# Substitutions in a minibinder against a DUF2835 family protein

The target is a DUF2835 family protein from Gammaproteobacteria.

Target sequence: MPSIDVIIELSAAQCRAHYAGSVDHVYARSVDGRRVLLPAQALRRVVTRDGVHGVYRLSYDATGRFESLQRLSDSVR

Starting binder sequence: SNYANYVKFEPPPGSQPPEVEKTMNEIFDLMEKLQERLIKVAGIDYYLKYEKPKKGVAYLKRKKRKLKKEIKKLKKKIKKAAKKLAKLLQ

Predicted structure:
């Protein structure tokens, strides 16, 4: 199952702005610098009161359809 | 298929027909700019709500209004580019 690790730094308010703004995708960079657009709905899987901050593993099928978003440990650990 | 459920990647140079690659890169450029403005708007809202400044409120509200106008324009450009890309891929 293909995956890519992306860096996301959005406050809870910024996540809500995506939902309210009819913007279907969130722009992010992978850890190796590639530009990636992921479904905005994926943020709902990982958002907390503090938003979405850190490195996340984005998993998708062979056609590119979104499957999961999972928070990895932050670099402080 | 539901385009909104798909992950999209910046195309490697030379991996697509030239007009497809150009349009894909335009979409990524516009999305980056859009997200930057969304971040700035949310930052102004947070600052006004929790810092409750006594000076500069009118300036920040004007800045927010300008950013929202830019966001609206960027959304229109992204929609147009996405339609163009869909036609190129038919």
């Amino acid at each position: 199952m293909p995956s890519i690790d992306v860096i996301i730094e959005l406050s809870a308010a910024q996540c809500r702005a995506h939902y309210a703004g009819s913007v279907d995708h969130v722009y992010a960079r992978s850890v190796d610098g590639r530009r990636v657009l992921l479904p905005a709905q994926a943020l709902r899987r990982v958002v907390t009161r503090d938003g979405v901050h850190g490195v996340y593993r984005l998993s998708y099928d062979a056609t590119g359809r979104f499957e999961s978003l999972q928070r990895l440990s932050d670099s402080v650990r | 298929s539901n385009y909104a459920n798909y992950v999209k990647f910046e195309p490697p140079p030379g991996s697509q027909p030239p007009e497809v690659e150009k349009t894909m890169n335009e979409i990524f450029d516009l999305m980056e700019k859009l997200q930057e403005r969304l971040i700035k708007v949310a930052g102004i809202d947070y600052y006004l709500k929790y810092e409750k400044p006594k000076k500069g409120v009118a300036y920040l509200k004007r800045k927010k209004r300008k950013l929202k106008k830019e966001i609206k324009k960027l959304k229109k450009k992204i929609k147009k580019a996405a339609k163009k890309l869909a036609k190129l891929l038919q």

All structures and binding effects here are computed rather than measured, and may be mistaken.

## 1. Glu32Asp

Glu32Asp, in the binder's first helix, leaves predicted binding about the same. Both side chains lie against the target's Tyr27. Aspartate keeps the negative charge and is one methylene shorter, so this contact seems to tolerate less reach. The starting design is retained.

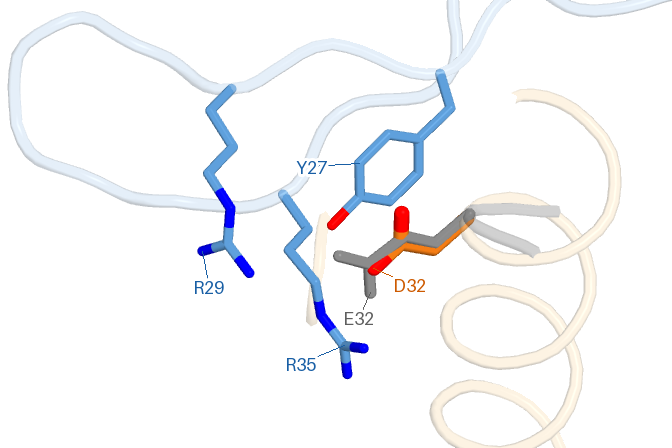
Glu32Asp, with the old side chain in gray, the new one in orange, and the target's Tyr27, Arg29 and Arg35 in blue. Only one of the repeated predictions is pictured each time, with dashes for its possible hydrogen bonds; the text follows the consensus of the predictions, so the two can differ.

## 2. Phe28Leu

The Phe28Leu variant, also in the first helix, is comparable to the start by the score. Phenylalanine covers the target's Arg35, Val36 and Leu37, while leucine misses Val36. Elsewhere, binder Asn25 gains a hydrogen bond to target Arg35, and binder Tyr3 leaves target His25. A smaller hydrophobic side chain appears adequate but offers no advantage, so Phe28 stays.

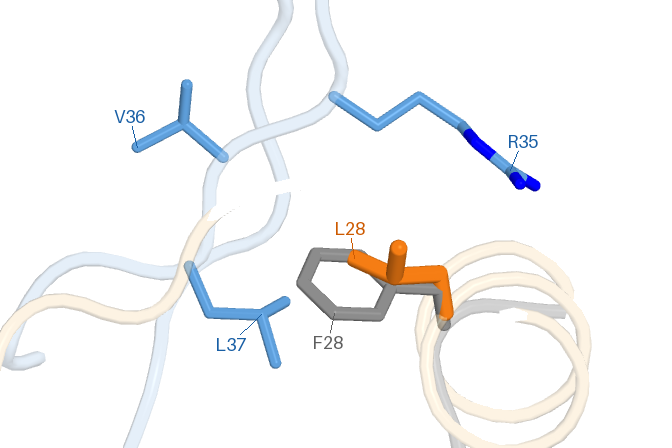
Phe28Leu beside the target's Arg35, Val36 and Leu37.

## 3. Phe28Glu

At the same position, Phe28Glu is far inferior by the score and is dropped. The variant cannot be placed reliably on the target, so its contacts are unknown. A plausible cause is that a carboxylate, which is costly to remove from water, replaces the ring that covered the target's nonpolar Val36 and Leu37.

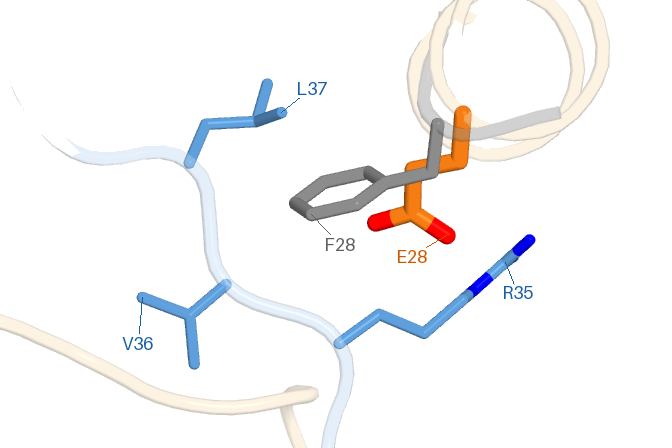
The Phe28Glu variant laid onto the earlier design's pose, with the target's Arg35, Val36 and Leu37.

## 4. Lys8Tyr

With Lys8Tyr, in its N-terminal loop, the binder is predicted to bind more tightly. Lysine already touches the target's Leu37, and the two residues are hydrogen-bonded through their backbones. Tyrosine preserves both interactions and also reaches the target's His25, probably because a flat ring offers a broader surface than a flexible, charged chain. This becomes the best design so far.

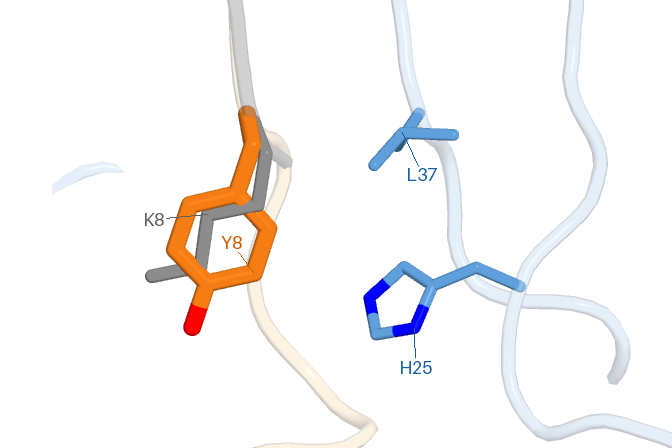
Lys8Tyr with the target's His25 and Leu37.

## 5. Asp29Gln

Asp29Gln, in the first helix, is predicted to destabilize the complex. Aspartate forms a salt bridge with the target's Arg35, whereas neutral glutamine only grazes it. The lost charge pairing is the likely cost, and Asp29 is kept.

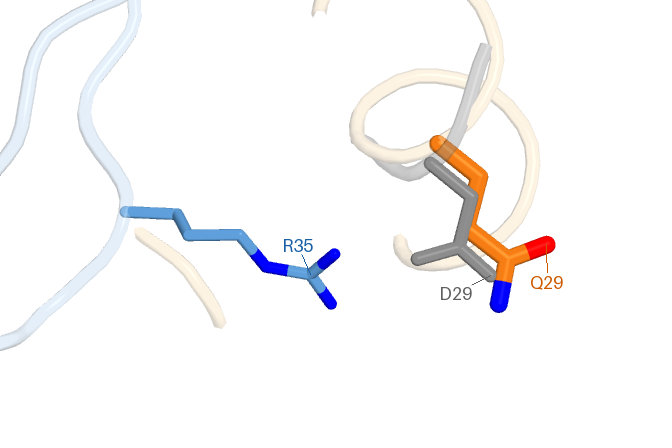
Asp29Gln next to the target's Arg35.

## 6. Leu34Phe

The first-helix variant Leu34Phe is predicted to bind more weakly. The ring keeps leucine's contact with target Val23 and adds target His18, while binder Phe28 and Met31 also gain contacts. However, binder Leu38 leaves Val23, and binder Lys75 loses its hydrogen bond to the backbone of target Ser22. The extra bulk may displace neighbors whose interactions are worth more than the new ones. Leu34 remains.

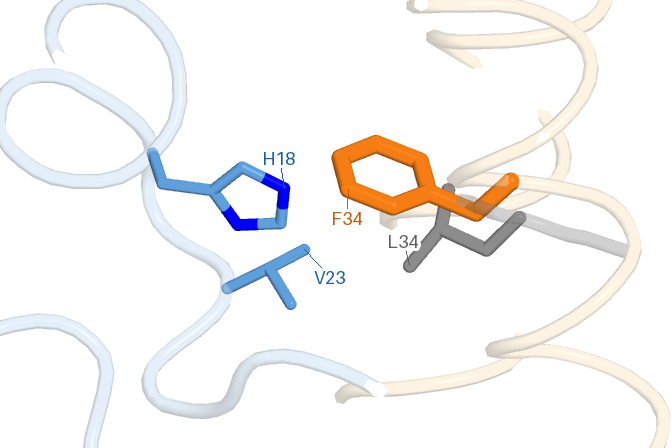
Leu34Phe with the target's His18 and Val23.

## 7. Thr23Val

Thr23Val makes no appreciable difference by the score and is not adopted. It exchanges a hydroxyl for a methyl group in the first helix. Neither residue has a lasting contact with the target, which probably explains the lack of effect.

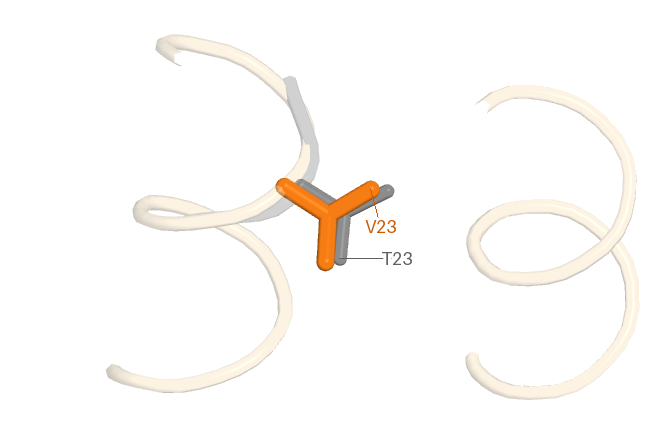
Thr23Val, with no target residue near enough to be drawn.

## 8. Tyr8Thr

Back in the loop, Tyr8Thr is inferior by the score to the best design so far. Threonine retains the backbone hydrogen bond and the contact with target Leu37 but, like the original lysine, does not engage target His25. This supports the idea that a ring adds something beyond backbone pairing. Tyr8 is carried forward.

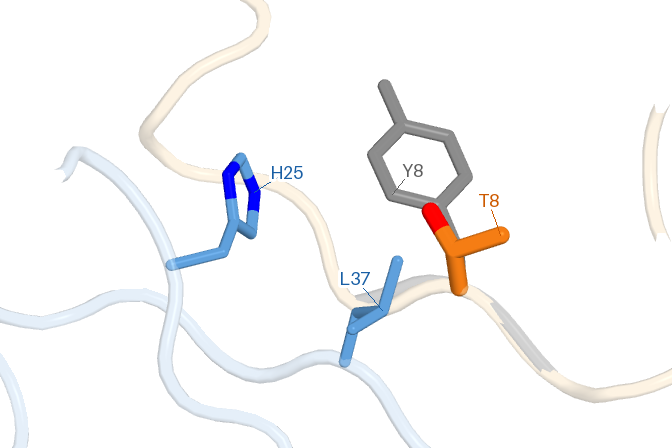
Tyr8Thr beside the target's His25 and Leu37.

## 9. Ala4Tyr

Predicted binding is essentially unchanged by Ala4Tyr, near the start of the loop. Alanine and tyrosine both rest against the target's Asp24, and the much larger side chain finds no further partner. An aromatic ring apparently adds little without more surface to cover, and Ala4 stays.

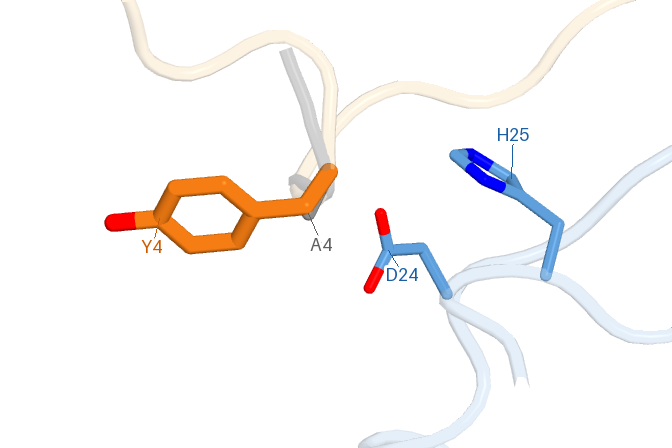
Ala4Tyr near the target's Asp24 and His25.

## 10. Ala42Leu

Ala42Leu, late in the first helix, is predicted to destabilize the complex severely. Either residue touches the target's Gln14, but with leucine present, binder Ile39 loses contact with target Leu10. There may be room for only a small side chain against this target helix, with leucine wedging the surfaces apart. Alanine is retained.

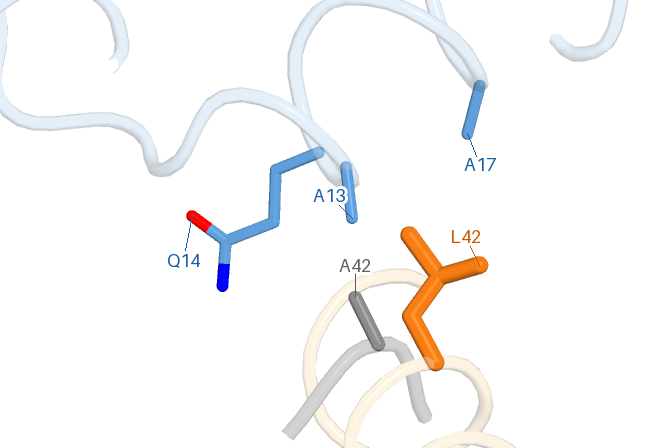
Ala42Leu facing the target's Ala13, Gln14 and Ala17.

## 11. Val7Tyr

The loop variant Val7Tyr is predicted to bind much more weakly. Valine nestles among the target's Leu58, Tyr60 and Phe66. Tyrosine keeps the first two and the backbone hydrogen bond to target Gly64, but lies against Gly64 in place of Phe66. New contacts from binder Tyr3 and Ala42 do not compensate. This hydrophobic site probably suits a compact side chain better than a long ring with a polar tip, and Val7 is kept.

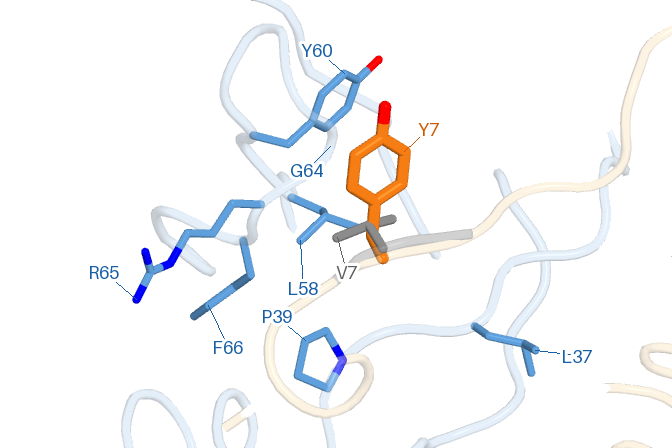
Val7Tyr among target residues including Leu58, Tyr60, Gly64 and Phe66.

## 12. Lys75Glu

Lys75Glu reverses a charge in the second helix and is inferior by the score. Lysine donates a hydrogen bond to the backbone of target Ser22, while glutamate simply leans on target Val23. Binder Tyr3 and Met31 gain contacts, but binder Leu38 loses Val23. A carboxylate cannot replace lysine as a donor, which may explain the result. The same Ser22 and Val23 interactions also disappear with Leu34Phe. Lys75 stays.

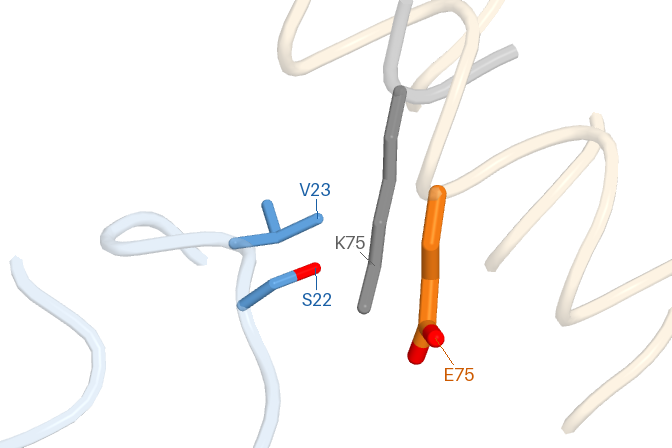
Lys75Glu with the target's Ser22 and Val23.

## 13. Ala82Phe

Further along the second helix, Ala82Phe is predicted to stabilize the complex. Alanine makes no consistent contact with the target, whereas phenylalanine just brushes its His25 and Leu37. Binder Tyr3 also gains a backbone hydrogen bond to His25, and binder Met31 reaches target Tyr27. The ring's own contacts are light, so it may work partly by filling space and settling its neighbors. Phe82 joins Tyr8 in the best design so far.

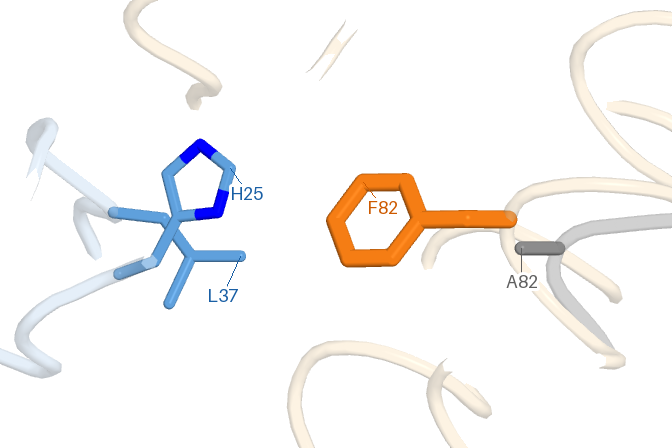
Ala82Phe near the target's His25 and Leu37.

## 14. Ile39Ser

Weaker binding is predicted for Ile39Ser, in the first helix. Isoleucine sits against the target's Leu10 and Gln14, while serine keeps only a faint contact with Gln14. Binder Gln35 loses its hydrogen bond to target His18, although binder Tyr6 gains one to target Arg65. A small polar residue probably leaves this patch poorly covered, and Ile39 is retained.

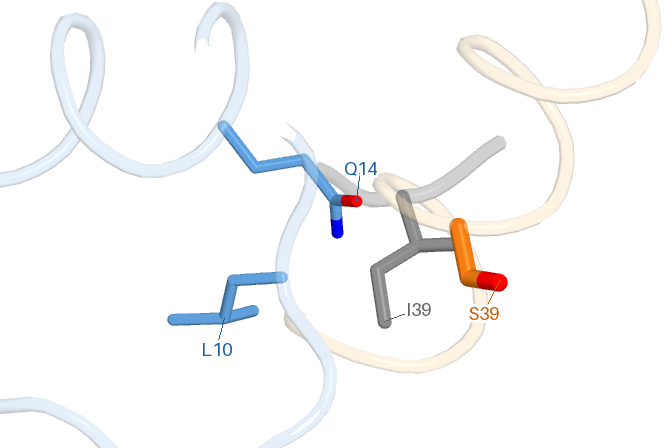
Ile39Ser beside the target's Leu10 and Gln14.

## 15. Tyr8Phe

Tyr8Phe removes a hydroxyl from the loop and is superior by the score. The residue still touches target His25 and Leu37 and keeps its backbone hydrogen bond, so its own contacts do not explain the gain. Perhaps the hydroxyl was partly buried without a good partner.

Elsewhere, binder Tyr6 and Glu32 gain hydrogen bonds to target Arg65 and Tyr27, respectively, and binder Met31 reaches target Val26. Binder Val7, Glu10 and Gln35 give up some interactions. The variant carrying Phe8 and Phe82 becomes the best design so far.

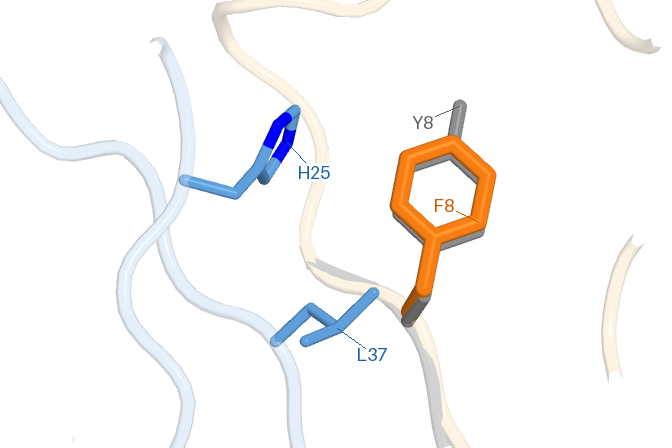
Tyr8Phe against the target's His25 and Leu37.

## 16. Phe9Val

At the next loop position, Phe9Val is roughly equivalent by the score. Valine reaches the same target residues as phenylalanine: Ile4, Arg34, Val36 and Tyr60. Other contacts shift in both directions. For example, binder Val7 regains target Phe66, while binder Phe8 loses target His25, which suggests that His25 is not the whole story at position 8. A smaller hydrophobic residue seems sufficient at position 9, but Phe9 is carried forward.

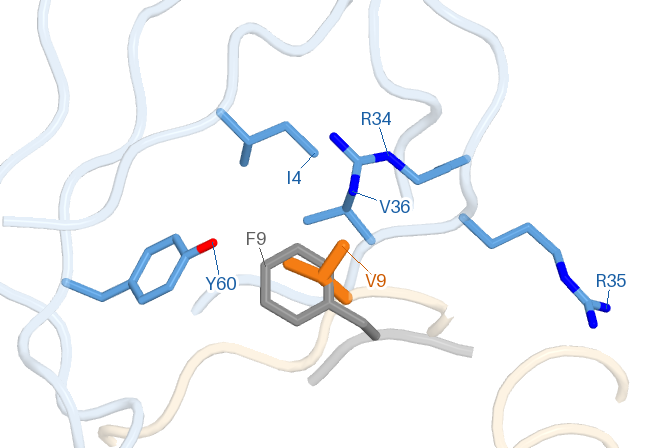
Phe9Val with the target's Ile4, Arg34, Arg35, Val36 and Tyr60.

## 17. Met31Ser

Met31Ser, in the first helix, leaves the predicted stability of the complex about the same. Methionine spans the target's Val23, His25, Val26, Tyr27 and Leu37, and serine keeps only Leu37. Binder Glu32 also loses its salt bridges to target Arg29 and Arg35, while binder Glu10 gains hydrogen bonds to target Arg34 and Arg35. The contacts do not readily explain why so much can be lost at so little cost. Met31 stays.

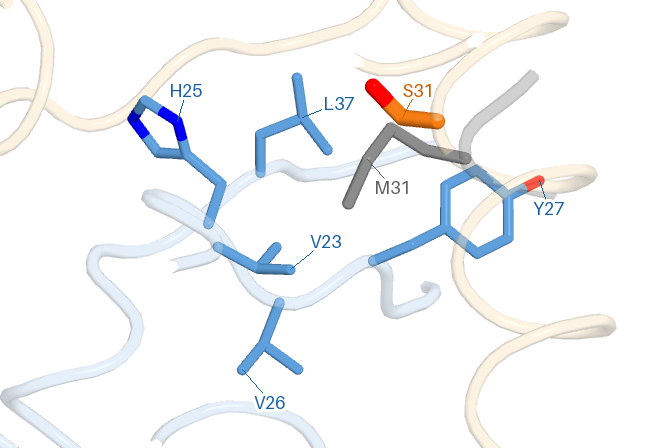
Met31Ser among the target's Val23, His25, Val26, Tyr27 and Leu37.

## 18. Phe28Glu

Phe28Glu, now made alongside Phe8 and Phe82, is predicted to bind far more weakly and is discarded. Glutamate touches and hydrogen-bonds to target Tyr27 and forms a salt bridge with target Arg35, but abandons the target's Val36 and Leu37. Among other shifts, binder Asp29 loses its salt bridge to Arg35, and binder Glu32 its hydrogen bond to Tyr27. The new carboxylate thus seems to take partners from its neighbors while giving up hydrophobic coverage.

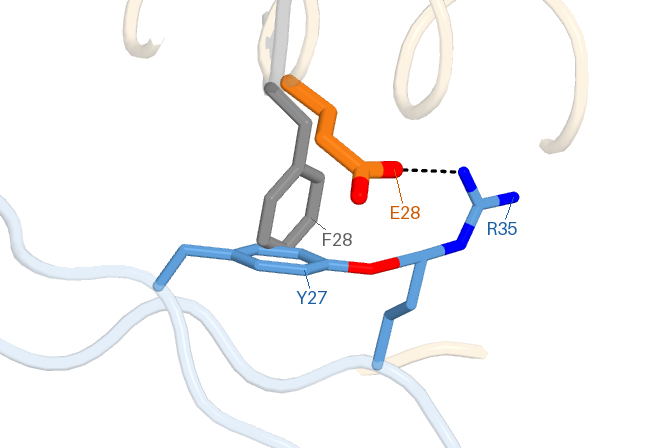
Phe28Glu with the target's Tyr27 and Arg35, the old binder laid onto the new pose.

## The best design and what the target favors

The best design overall is variant 15, which differs from the start by Lys8Phe and Ala82Phe. It is predicted to bind much more tightly than the starting design, and its interface is modelled with confidence.

Final binder sequence: SNYANYVFFEPPPGSQPPEVEKTMNEIFDLMEKLQERLIKVAGIDYYLKYEKPKKGVAYLKRKKRKLKKEIKKLKKKIKKAFKKLAKLLQ

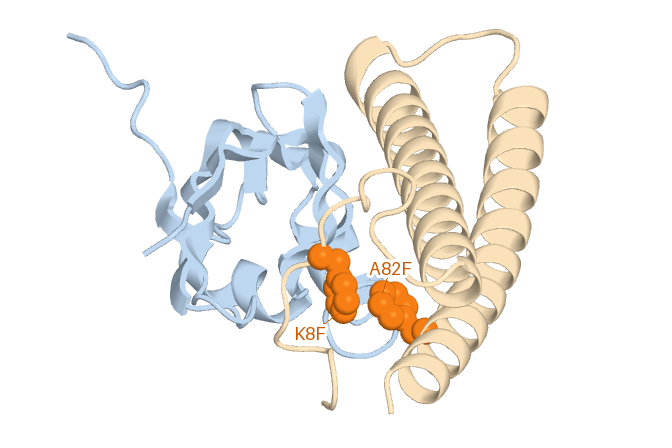
The whole final complex, with the target in pale blue, the binder in pale orange and the side chains that differ from the start as orange spheres.

The predictions favor a binder whose N-terminal loop pairs with the target's backbone at Arg35, Leu37, Gly64 and Phe66 while presenting hydrophobic side chains. Binder position 7 favors compact valine over tyrosine. Position 8 favors an aromatic ring near target His25 and Leu37, with phenylalanine ahead of tyrosine, and position 9 accepts either phenylalanine or valine.

On the binder's first helix, they favor a hydrophobic residue at 28, either phenylalanine or leucine, and a negative charge at 29 to meet target Arg35. Leucine at 34, isoleucine at 39 and a small alanine at 42 appear to match the space available. On the second helix, they favor lysine at 75 as a hydrogen-bond donor and phenylalanine at 82 near target His25. Binder positions 4, 23, 31 and 32 each tolerate the one substitution tried.

The changes most to avoid, by these predictions, are glutamate at binder position 28 and added bulk at 7 or 42. Enlarging 34, making 39 small and polar, neutralizing 29 or reversing the charge at 75 also carries a predicted cost.